# A nanobody against a helical Corallococcus protein

An arginine stands out from one helix of the target, a DUF2379 domain-containing protein from Corallococcus, offering both a positive charge and a flat surface to lean on. Neighboring helices add leucines, tyrosines and more charges. Every structure here is a model, and computation, not experiment, decides whether binding rises, falls or holds.

The target sequence is: MVEDLEGDWHQLRTLDTRVQQGGTMALDEPLRALLRRAGPSLAMTDSEVEAGLRTPEAAMALLHEMRQRVTEGSRRLGDALHRMYRLRDQGDLDGARQQLRDVLAVEVVPYYRELAEGQLADLD

The starting nanobody is: DVQLVESGGGSVQAGGSLRLSCAASGKTVDFDAMGWFRQAPGKEREGVAAGFADGSRTYYADSVKGRFTVSLDNAENTVYLQMNSLKPEDTALYYCAATTKYIVILYFPEKFKYWGQGTQVTVSS

Folding the sequences together gives this model.
């Protein structure tokens, strides 16, 4: 899948921010479709997504969890890349590789895993 | 469509300061992140500084850390780069960039969809 989910992840962030600031959210068909579409990209099972779609309250919790996976993955990979490039520039290629392996040990989101794997391959 | 427009470039003596600005014009877009890249003659484009619109993270290249500060004005879709203690090595064409992706942004220029035309910064000894 070449689509980097720019639209879906952007919508998740926008909606979650609005809800967290006290805005309202209707559990309508566009929202249901968004959450179903985004679930696999954030390593959520169909069962987890459907449970979140049962009530507006569950959908708000699901939305927030999805937003957190986007945010946590970005932070985790960003911090690892900063450490990796510093170690590489110091000539410590083993230490640099380890930064990316540490990400892969905990990251479940396919997009962030693919980026980490690509960066690890580029060090070789 | 959206256009990013840089301003504030120019010539300065080593040790001086410049402040770059970049504003979006045209269709309104809710960017997730904005930042600055630069390209010196004969070199590859490199990331300089970038930040998420929500203020959660900023990133700086090691060569500019402590000297440059990026800041974003989300209400105006504007990013700034305050450049202090400028060195001749900072001479480059500086590009503003923006994205609607919530990803690591300094190290993946190919993930930025919106680019400005660039503003020249020249630092003389």
């Amino acid at each position: 899948m070449v689509e980097d989910l720019e639209g879906d992840w952007h919508q998740l962030r926008t909606l979650d921010t609005r809800v967290q600031q006290g805005g309202t959210m209707a559990l309508d068909e566009p929202l249901r479709a968004l959450l179903r579409r985004a679930g696999p990209s954030l390593a959520m099972t169909d069962s987890e997504v459907e449970a979140g779609l049962r009530t507006p309250e569950a959908a708000m919790a699901l939305l927030h969890e999805m937003r957190q996976r986007v945010t946590e993955g970005s932070r985790r990979l960003g911090d690892a890349l900063h450490r990796m490039y510093r170690l590489r520039d110091q000539g410590d290629l083993d230490g640099a590789r380890q930064q990316l392996r540490d990400v892969l040990a905990v990251e479940v989101v396919p997009y962030y895993r693919e980026l980490a794997e690509g960066q690890l391959a580029d060090l070789d | 469509d959206v256009q990013l427009v840089e301003s504030g470039g120019g010539s300065v003596q080593a040790g001086g300061s410049l402040r770059l600005s970049c504003a979006a014009s045209g269709k309104t877009v809710d960017f997730d992140a904005m930042g600055w890249f630069r390209q010196a003659p004969g070199k590859e484009r490199e990331g300089v500084a970038a930040g998420f619109a929500d203020g959660s993270r900023t990133y700086y290249a090691d060569s500019v850390k402590g000297r440059f500060t990026v800041s974003l004005d989300n209400a105006e879709n504007t990013v700034y780069l305050q450049m202090n203690s400028l060195k001749p090595e900072d001479t480059a064409l500086y590009y503003c960039a923006a994205t609607t992706k919530y990803i690591v942004i300094l190290y993946f220029p190919e993930k930025f969809k919106y680019w400005g035309q660039g503003t020249q910064v020249t630092v003389s000894s």

Numbering runs sequentially along each chain, not by an antibody scheme. That arginine is the target's Arg13. Replacements are always in the binder, and each candidate is compared with the baseline, the best design so far.

## CDR3 and the helical face

Binder Tyr102 rests against target Arg13, Val70, Thr71 and Ser74, with a backbone hydrogen bond to Tyr112. Binder Val104 meets target Ser74, Leu77, Gly78 and Leu81, while binder Leu106 has no lasting contact. Is Y102N/V104L/L106Q worth pursuing? No, it is predicted to bind worse. No reliable placement emerges. Asparagine probably covers too little of the ring's footprint, but any of the three could contribute.

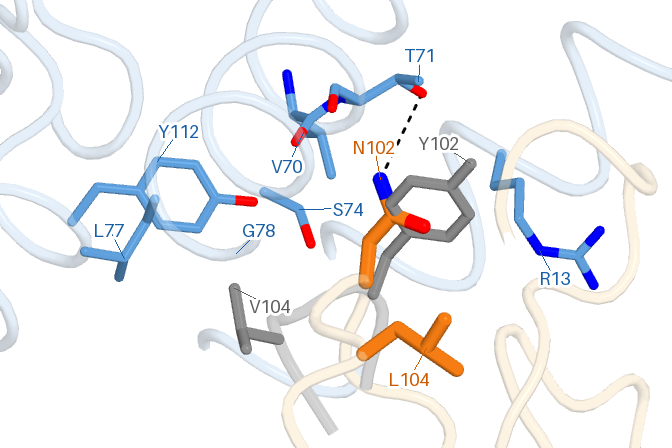
Y102N and V104L near target Arg13, Val70, Ser74 and Leu77, with old side chains gray, new ones orange and target residues blue. Only one of the repeated predictions is pictured each time, with dashes for its possible hydrogen bonds; a bond that most other predictions lack is treated as absent in the text.

Binder Asp32 hydrogen-bonds to target His10 and forms a salt bridge with Arg13, which binder Tyr102 also touches. Does D32Y/Y102N improve binding? No, the prediction is a large regression. The docking is uncertain, plausibly because Arg13 loses an acid and an aromatic partner together.

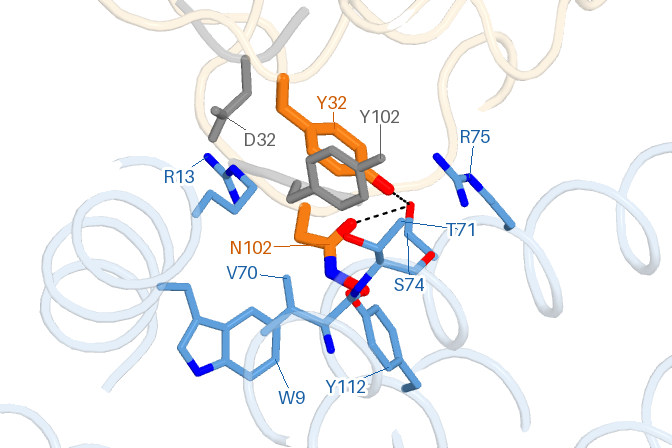
D32Y and Y102N near target Trp9, Arg13, Val70 and Tyr112.

Binder Phe52 grazes target Ser74. Binder Tyr107 lies against target Leu81, His82 and Tyr85 and hydrogen-bonds to His82. Does F52N/Y107L help, hurt or do nothing? It is predicted to hurt badly, leaving no dependable arrangement. Leucine offers neither tyrosine's flat face nor its hydroxyl, though losing Phe52 may matter too.

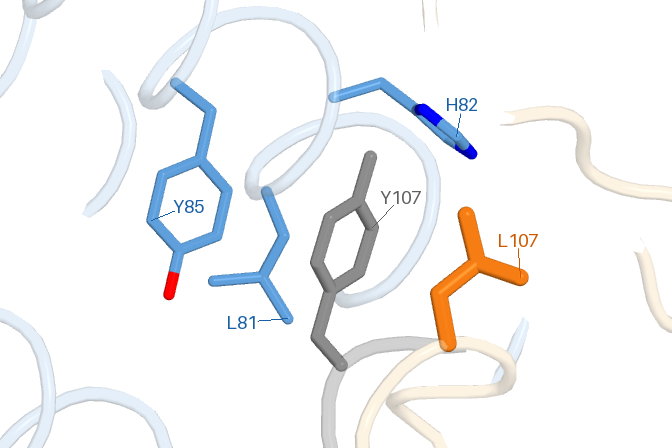
Y107L, laid onto the earlier design's pose, near target Leu81, His82 and Tyr85.

Binder Tyr59 covers target Gly78, Thr100 touches target His10, and Tyr107 sits by target His82 and Tyr85. Is Y59W/T100S/Y107S worth taking further? No, modelled binding is worse. Without a trustworthy complex, we can only suspect that tryptophan crowds the helix or that serine leaves a gap at 107.

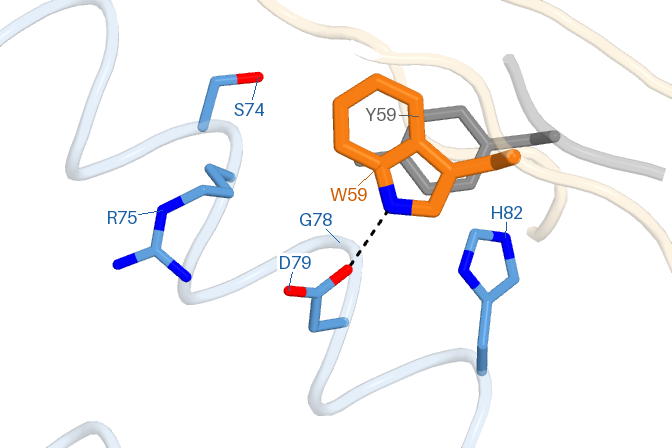
Y59W near target Arg75, Gly78, Asp79 and His82.

Binder Phe108 reaches target Leu81, Leu115 and Gln119. Is F108L an improvement? No, it is a severe predicted regression, with no convincing fit. This single replacement suggests that, with the loop as it currently stands, the smaller leucine cannot take over the ring's contacts.

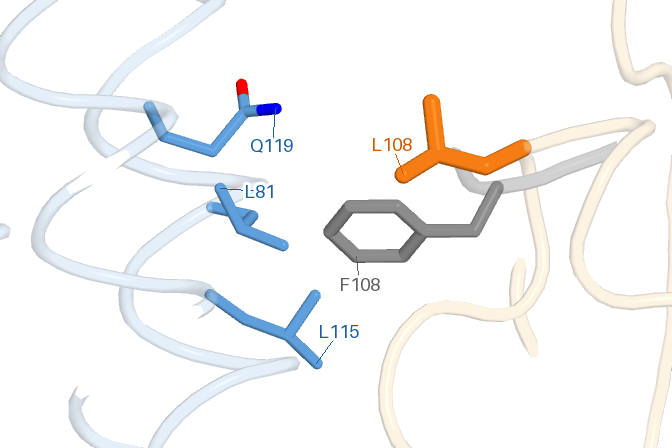
F108L, laid onto the earlier design's pose, near target Leu81, Leu115 and Gln119.

Return to binder Asp32 and Tyr102, both against target Arg13. How would you rate D32G/Y102L? It hurts predicted binding, and the nanobody's position becomes doubtful. Keeping 102 hydrophobic is apparently not enough, at least when the acid at 32 also goes.

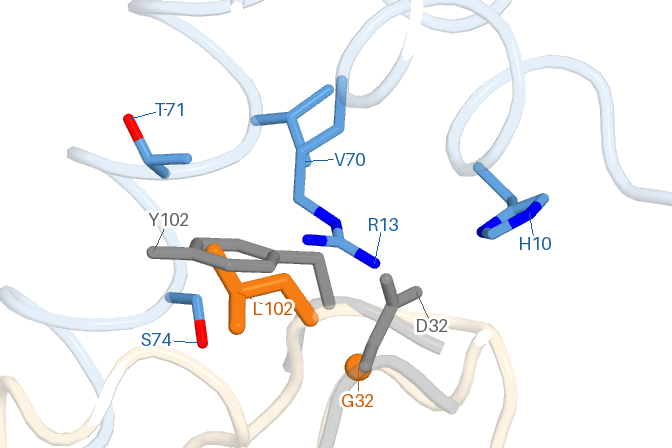
D32G and Y102L near target His10, Arg13, Val70 and Ser74.

## Along CDR3 and across to CDR1

Binder Lys101 leans on target Glu6, and binder Leu106 has no regular partner. Is K101V/L106I worth pursuing? Yes, it is predicted to bind better and becomes the baseline. Val101 still touches Glu6, and Ile106 makes no lasting contact, so these contacts do not explain the gain. The lysine had no salt bridge to lose, and two β-branched side chains may stiffen the loop.

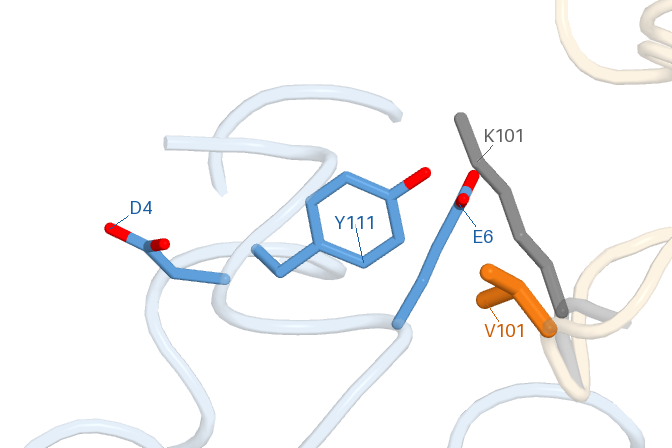
K101V near target Asp4, Glu6 and Tyr111.

Binder Tyr102 now lies against target Arg13, Val70 and Thr71, still bonded to Tyr112 through its backbone. Binder Lys111 brushes the target's Tyr111. Does Y102T/K111V improve matters? No, modelled binding regresses. Thr102 only skims target Ser74 and Tyr112, and Val111 skims target Val2. Binder Ile103 gains target Trp9 and Tyr112, but binder Val104 leaves Ser74 and Gly78, and binder Asp30 loses its backbone bond to His10. The loop seems to rearrange around the missing ring.

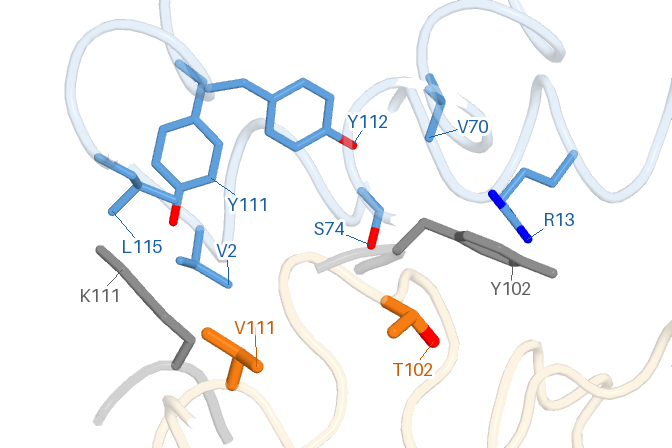
Y102T and K111V near target Val2, Arg13, Val70, Tyr111 and Tyr112.

Binder Asp30 holds target His10 and forms a salt bridge with Arg13. Binder Val101 touches target Glu6, and Phe108 spans target Leu77, Leu81, Leu115 and Gln119. Does D30I/V101A/F108L help or hurt? It is expected to hurt greatly, and no clear binding mode remains. F108L was already costly alone, and removing an acid beside Arg13 may add to that.

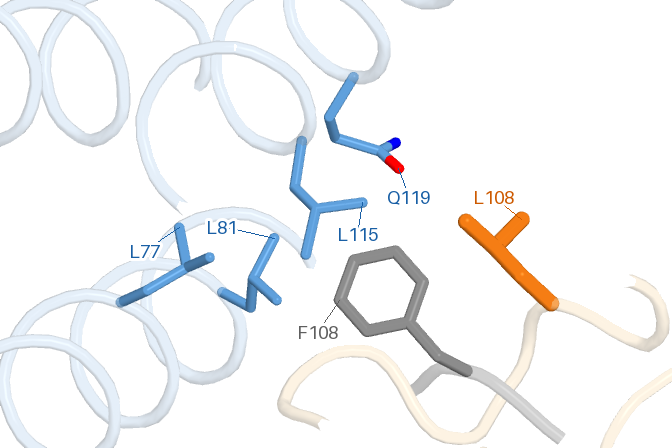
F108L near target Leu77, Leu81, Leu115 and Gln119.

Binder Asp32 and Tyr102 still flank target Arg13. Is D32I/Y102Q worth following up? No, predicted binding is much worse, with no credible docking. Isoleucine cannot pair with a charge, and flexible glutamine is probably a poor substitute for a ring. Their separate costs are unknown.

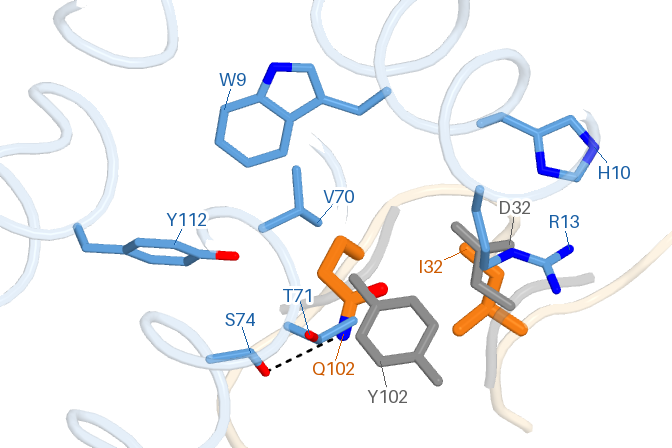
D32I and Y102Q near target His10, Arg13, Val70 and Tyr112.

Binder Phe52 skims target Ser74, Val101 meets target Glu6, and Tyr107 covers target Leu81, His82 and Tyr85. Is F52N/V101I/Y107G an advance? No, the computed setback is large, and the placement is unresolved. Glycine removes the whole side chain at 107 and may loosen the loop, making it a likely but unproven culprit.

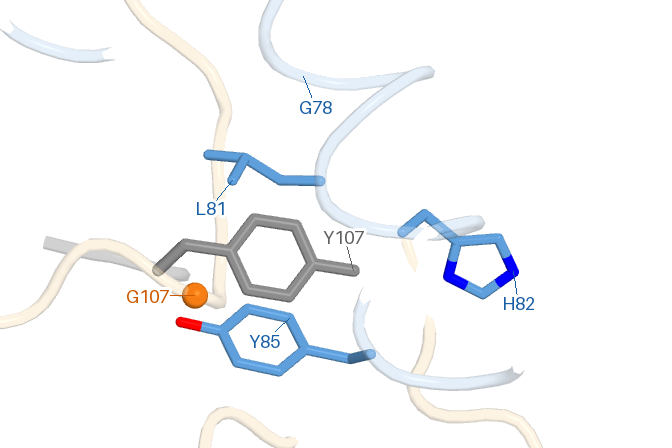
Y107G near target Gly78, Leu81, His82 and Tyr85.

## CDR3 by Leu81 and Glu6

Binder Ile103 makes a backbone hydrogen bond to target Ser74, Ile105 has no regular contact, and Phe108 reaches target Leu77, Leu81, Leu115 and Gln119. What is your verdict on I103L/I105S/F108L? It helps predicted binding, and all three replacements join the baseline.

Leu103 now meets target Leu77, Leu108 keeps Leu81, and Ser105 grazes Leu81. Binder Val104 lets go of Ser74 and Leu77, while in CDR2, Phe52 settles against target Ser74 and Tyr59 gains a hydrogen bond to target Asp79. The loop appears to repack, sharing out the hydrophobic patch differently. A replacement that is costly alone can thus belong to a favorable combination.

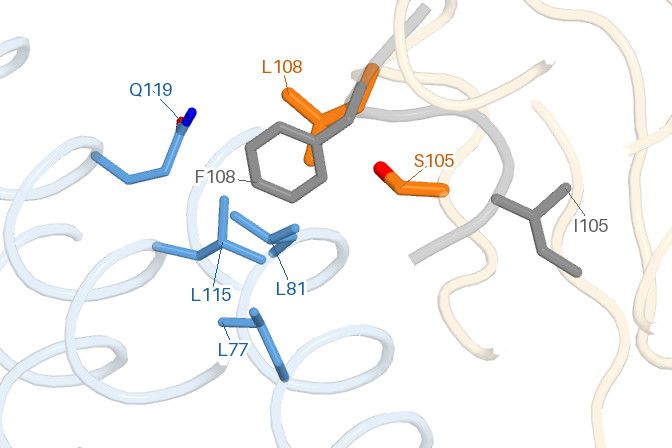
F108L and I105S near target Leu77, Leu81, Leu115 and Gln119.

Binder Val101 now touches target Glu6 and Tyr111. Is V101I worth pursuing? Not for binding, which is predicted to stay about the same, so valine remains. Isoleucine keeps both contacts and also reaches target Val2, but that extra touch seems to add little.

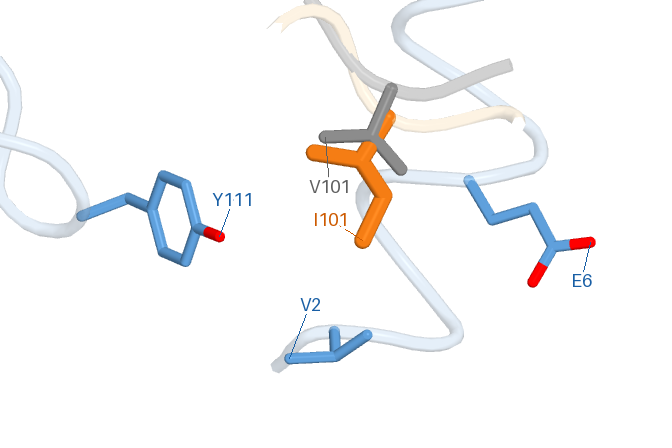
V101I near target Val2, Glu6 and Tyr111.

## CDR2 and the edges of the site

Binder Tyr59 lies across target Gly78, Asp79 and His82, hydrogen-bonding to both the side chain and backbone of Asp79. Does Y59G improve binding? No, the model shows a regression. Glycine makes no lasting contact, and binder Asp30 loses its salt bridge with target Arg13. Binder Tyr107 gains a hydrogen bond to His82, apparently too little to compensate. Target Gly78, having no side chain, likely lets a ring lie close against the helix.

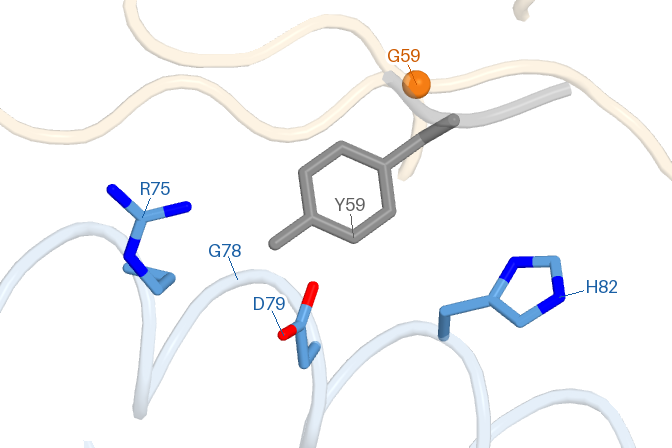
Y59G near target Arg75, Gly78, Asp79 and His82.

Binder Lys111 only brushes the target's Tyr111 and Leu115. Does K111L help, hurt or do nothing? It is predicted to help greatly and becomes the baseline. Leu111 has no lasting target contact, so the effect looks indirect. New hydrogen bonds link binder Asp30's backbone to target Arg13, binder Val101's backbone to target Tyr111, and binder Tyr102 to the backbone of target His10. A close approach between like charges, binder Arg57 and target Arg75, also disappears. Perhaps removing a charge near hydrophobic residues lets the nanobody seat better.

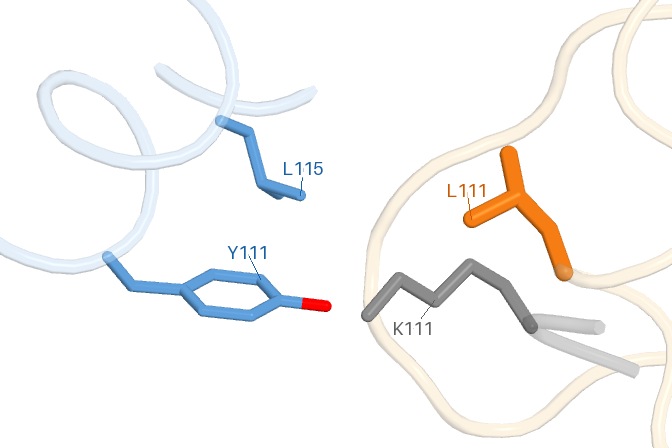
Binder replacement K111L near target Tyr111 and Leu115.

Binder Asp30 contacts target His10 and Arg13. Binder Tyr102 nestles among target Trp9, Arg13 and Val70, bonded to His10 and Tyr112, while Tyr107 rests on target His82 and Tyr85. Is D30N/Y102W/Y107L worth keeping? No, it is predicted to bind far worse, and its position cannot be trusted. Tryptophan may not fit where tyrosine does, though the other two replacements cloud that inference.

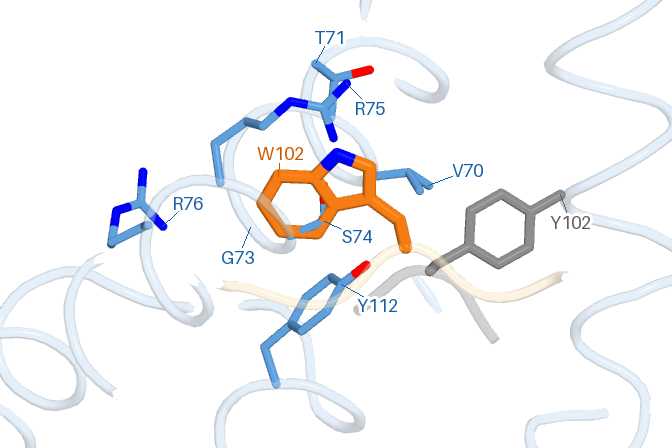
Y102W, laid onto the earlier design's pose, near target Val70, Thr71, Ser74 and Tyr112.

Binder Phe31 grazes target Arg13, Tyr59 spans target Gly78, Asp79 and His82, and Tyr107 meets target His82 and Tyr85. Does F31W/Y59H/Y107D improve on the baseline? No, the predicted loss is large. The nanobody shifts: Trp31 finds no regular partner, His59 only brushes His82, and Asp107 keeps just Tyr85. Binder Asp30 and Phe52 lose contacts too. Giving up both tyrosines probably weakens the hold on this helix.

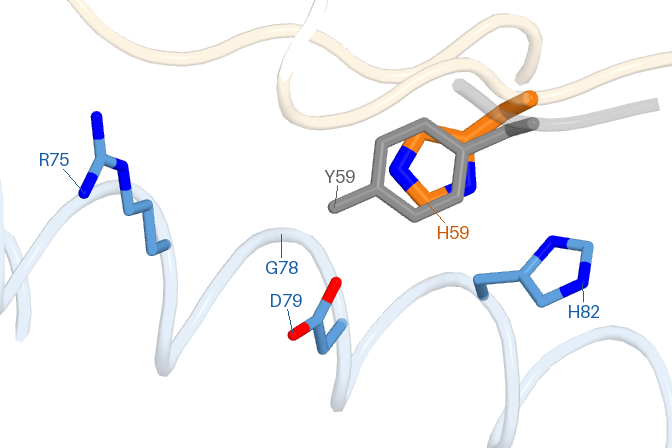
Y59H near target Arg75, Gly78, Asp79 and His82.

Binder Thr100 sits against target Glu6 and hydrogen-bonds to it. How does T100H rate? It hurts computed binding. Histidine hardly reaches Glu6, the backbone bonds from binder Asp30 and Val101 vanish, and binder Arg57 again nears target Arg75. Binder Val101 gains contact with Glu6 and Tyr102 a backbone bond to target Ser74, seemingly not enough. The compact threonine probably suits this spot better.

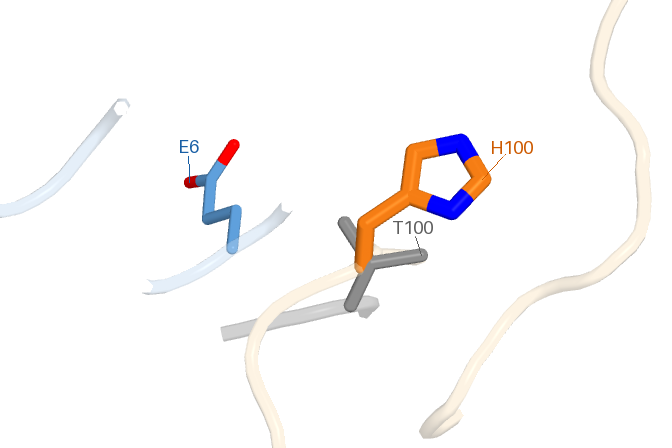
T100H near target Glu6.

## What this target wants

The best design carries K101V/I103L/I105S/L106I/F108L/K111L. It is predicted to bind far better than the start, with a confidently modelled interface.

Its sequence is: DVQLVESGGGSVQAGGSLRLSCAASGKTVDFDAMGWFRQAPGKEREGVAAGFADGSRTYYADSVKGRFTVSLDNAENTVYLQMNSLKPEDTALYYCAATTVYLVSIYLPELFKYWGQGTQVTVSS

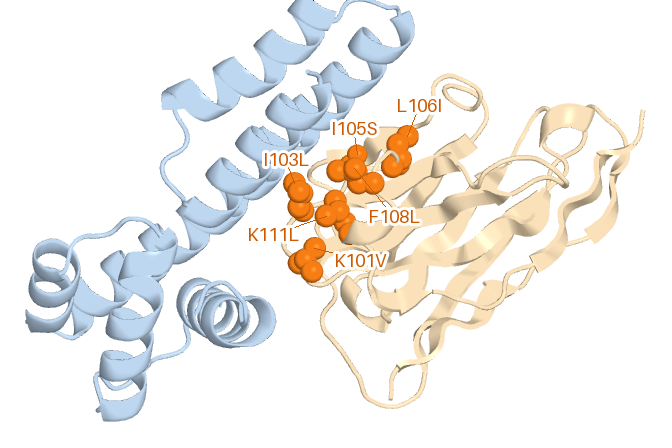
The final complex, with the target pale blue, the binder pale orange and side chains that differ from the start as orange spheres.

The predictions favor tyrosines at three binder positions: 102 among target Trp9, Arg13 and Val70, 59 over Gly78 and Asp79, and 107 against His82 and Tyr85. Every candidate that replaces one fares worse, although only Tyr59 is tested alone.

Polar partners surround them in the model. Binder Asp30 and Asp32 engage target Arg13, and the small hydroxyl-bearing Thr100 bonds to target Glu6. Binder Asp54, Arg57 and Asp62 pair with target Arg75, Asp79 and Arg86, respectively, though these pairs are untested.

Elsewhere in CDR3, the predictions favor aliphatic side chains: valine or isoleucine at 101, leucine at 103 against target Leu77 and Leu81, and leucine rather than lysine at 111. Leu108, finally resting on target Tyr85, is favored only in the repacked loop with Leu103 and Ser105. They argue against shrinking 108 on its own, putting histidine at 100, or stripping Arg13 of its acidic and aromatic partners.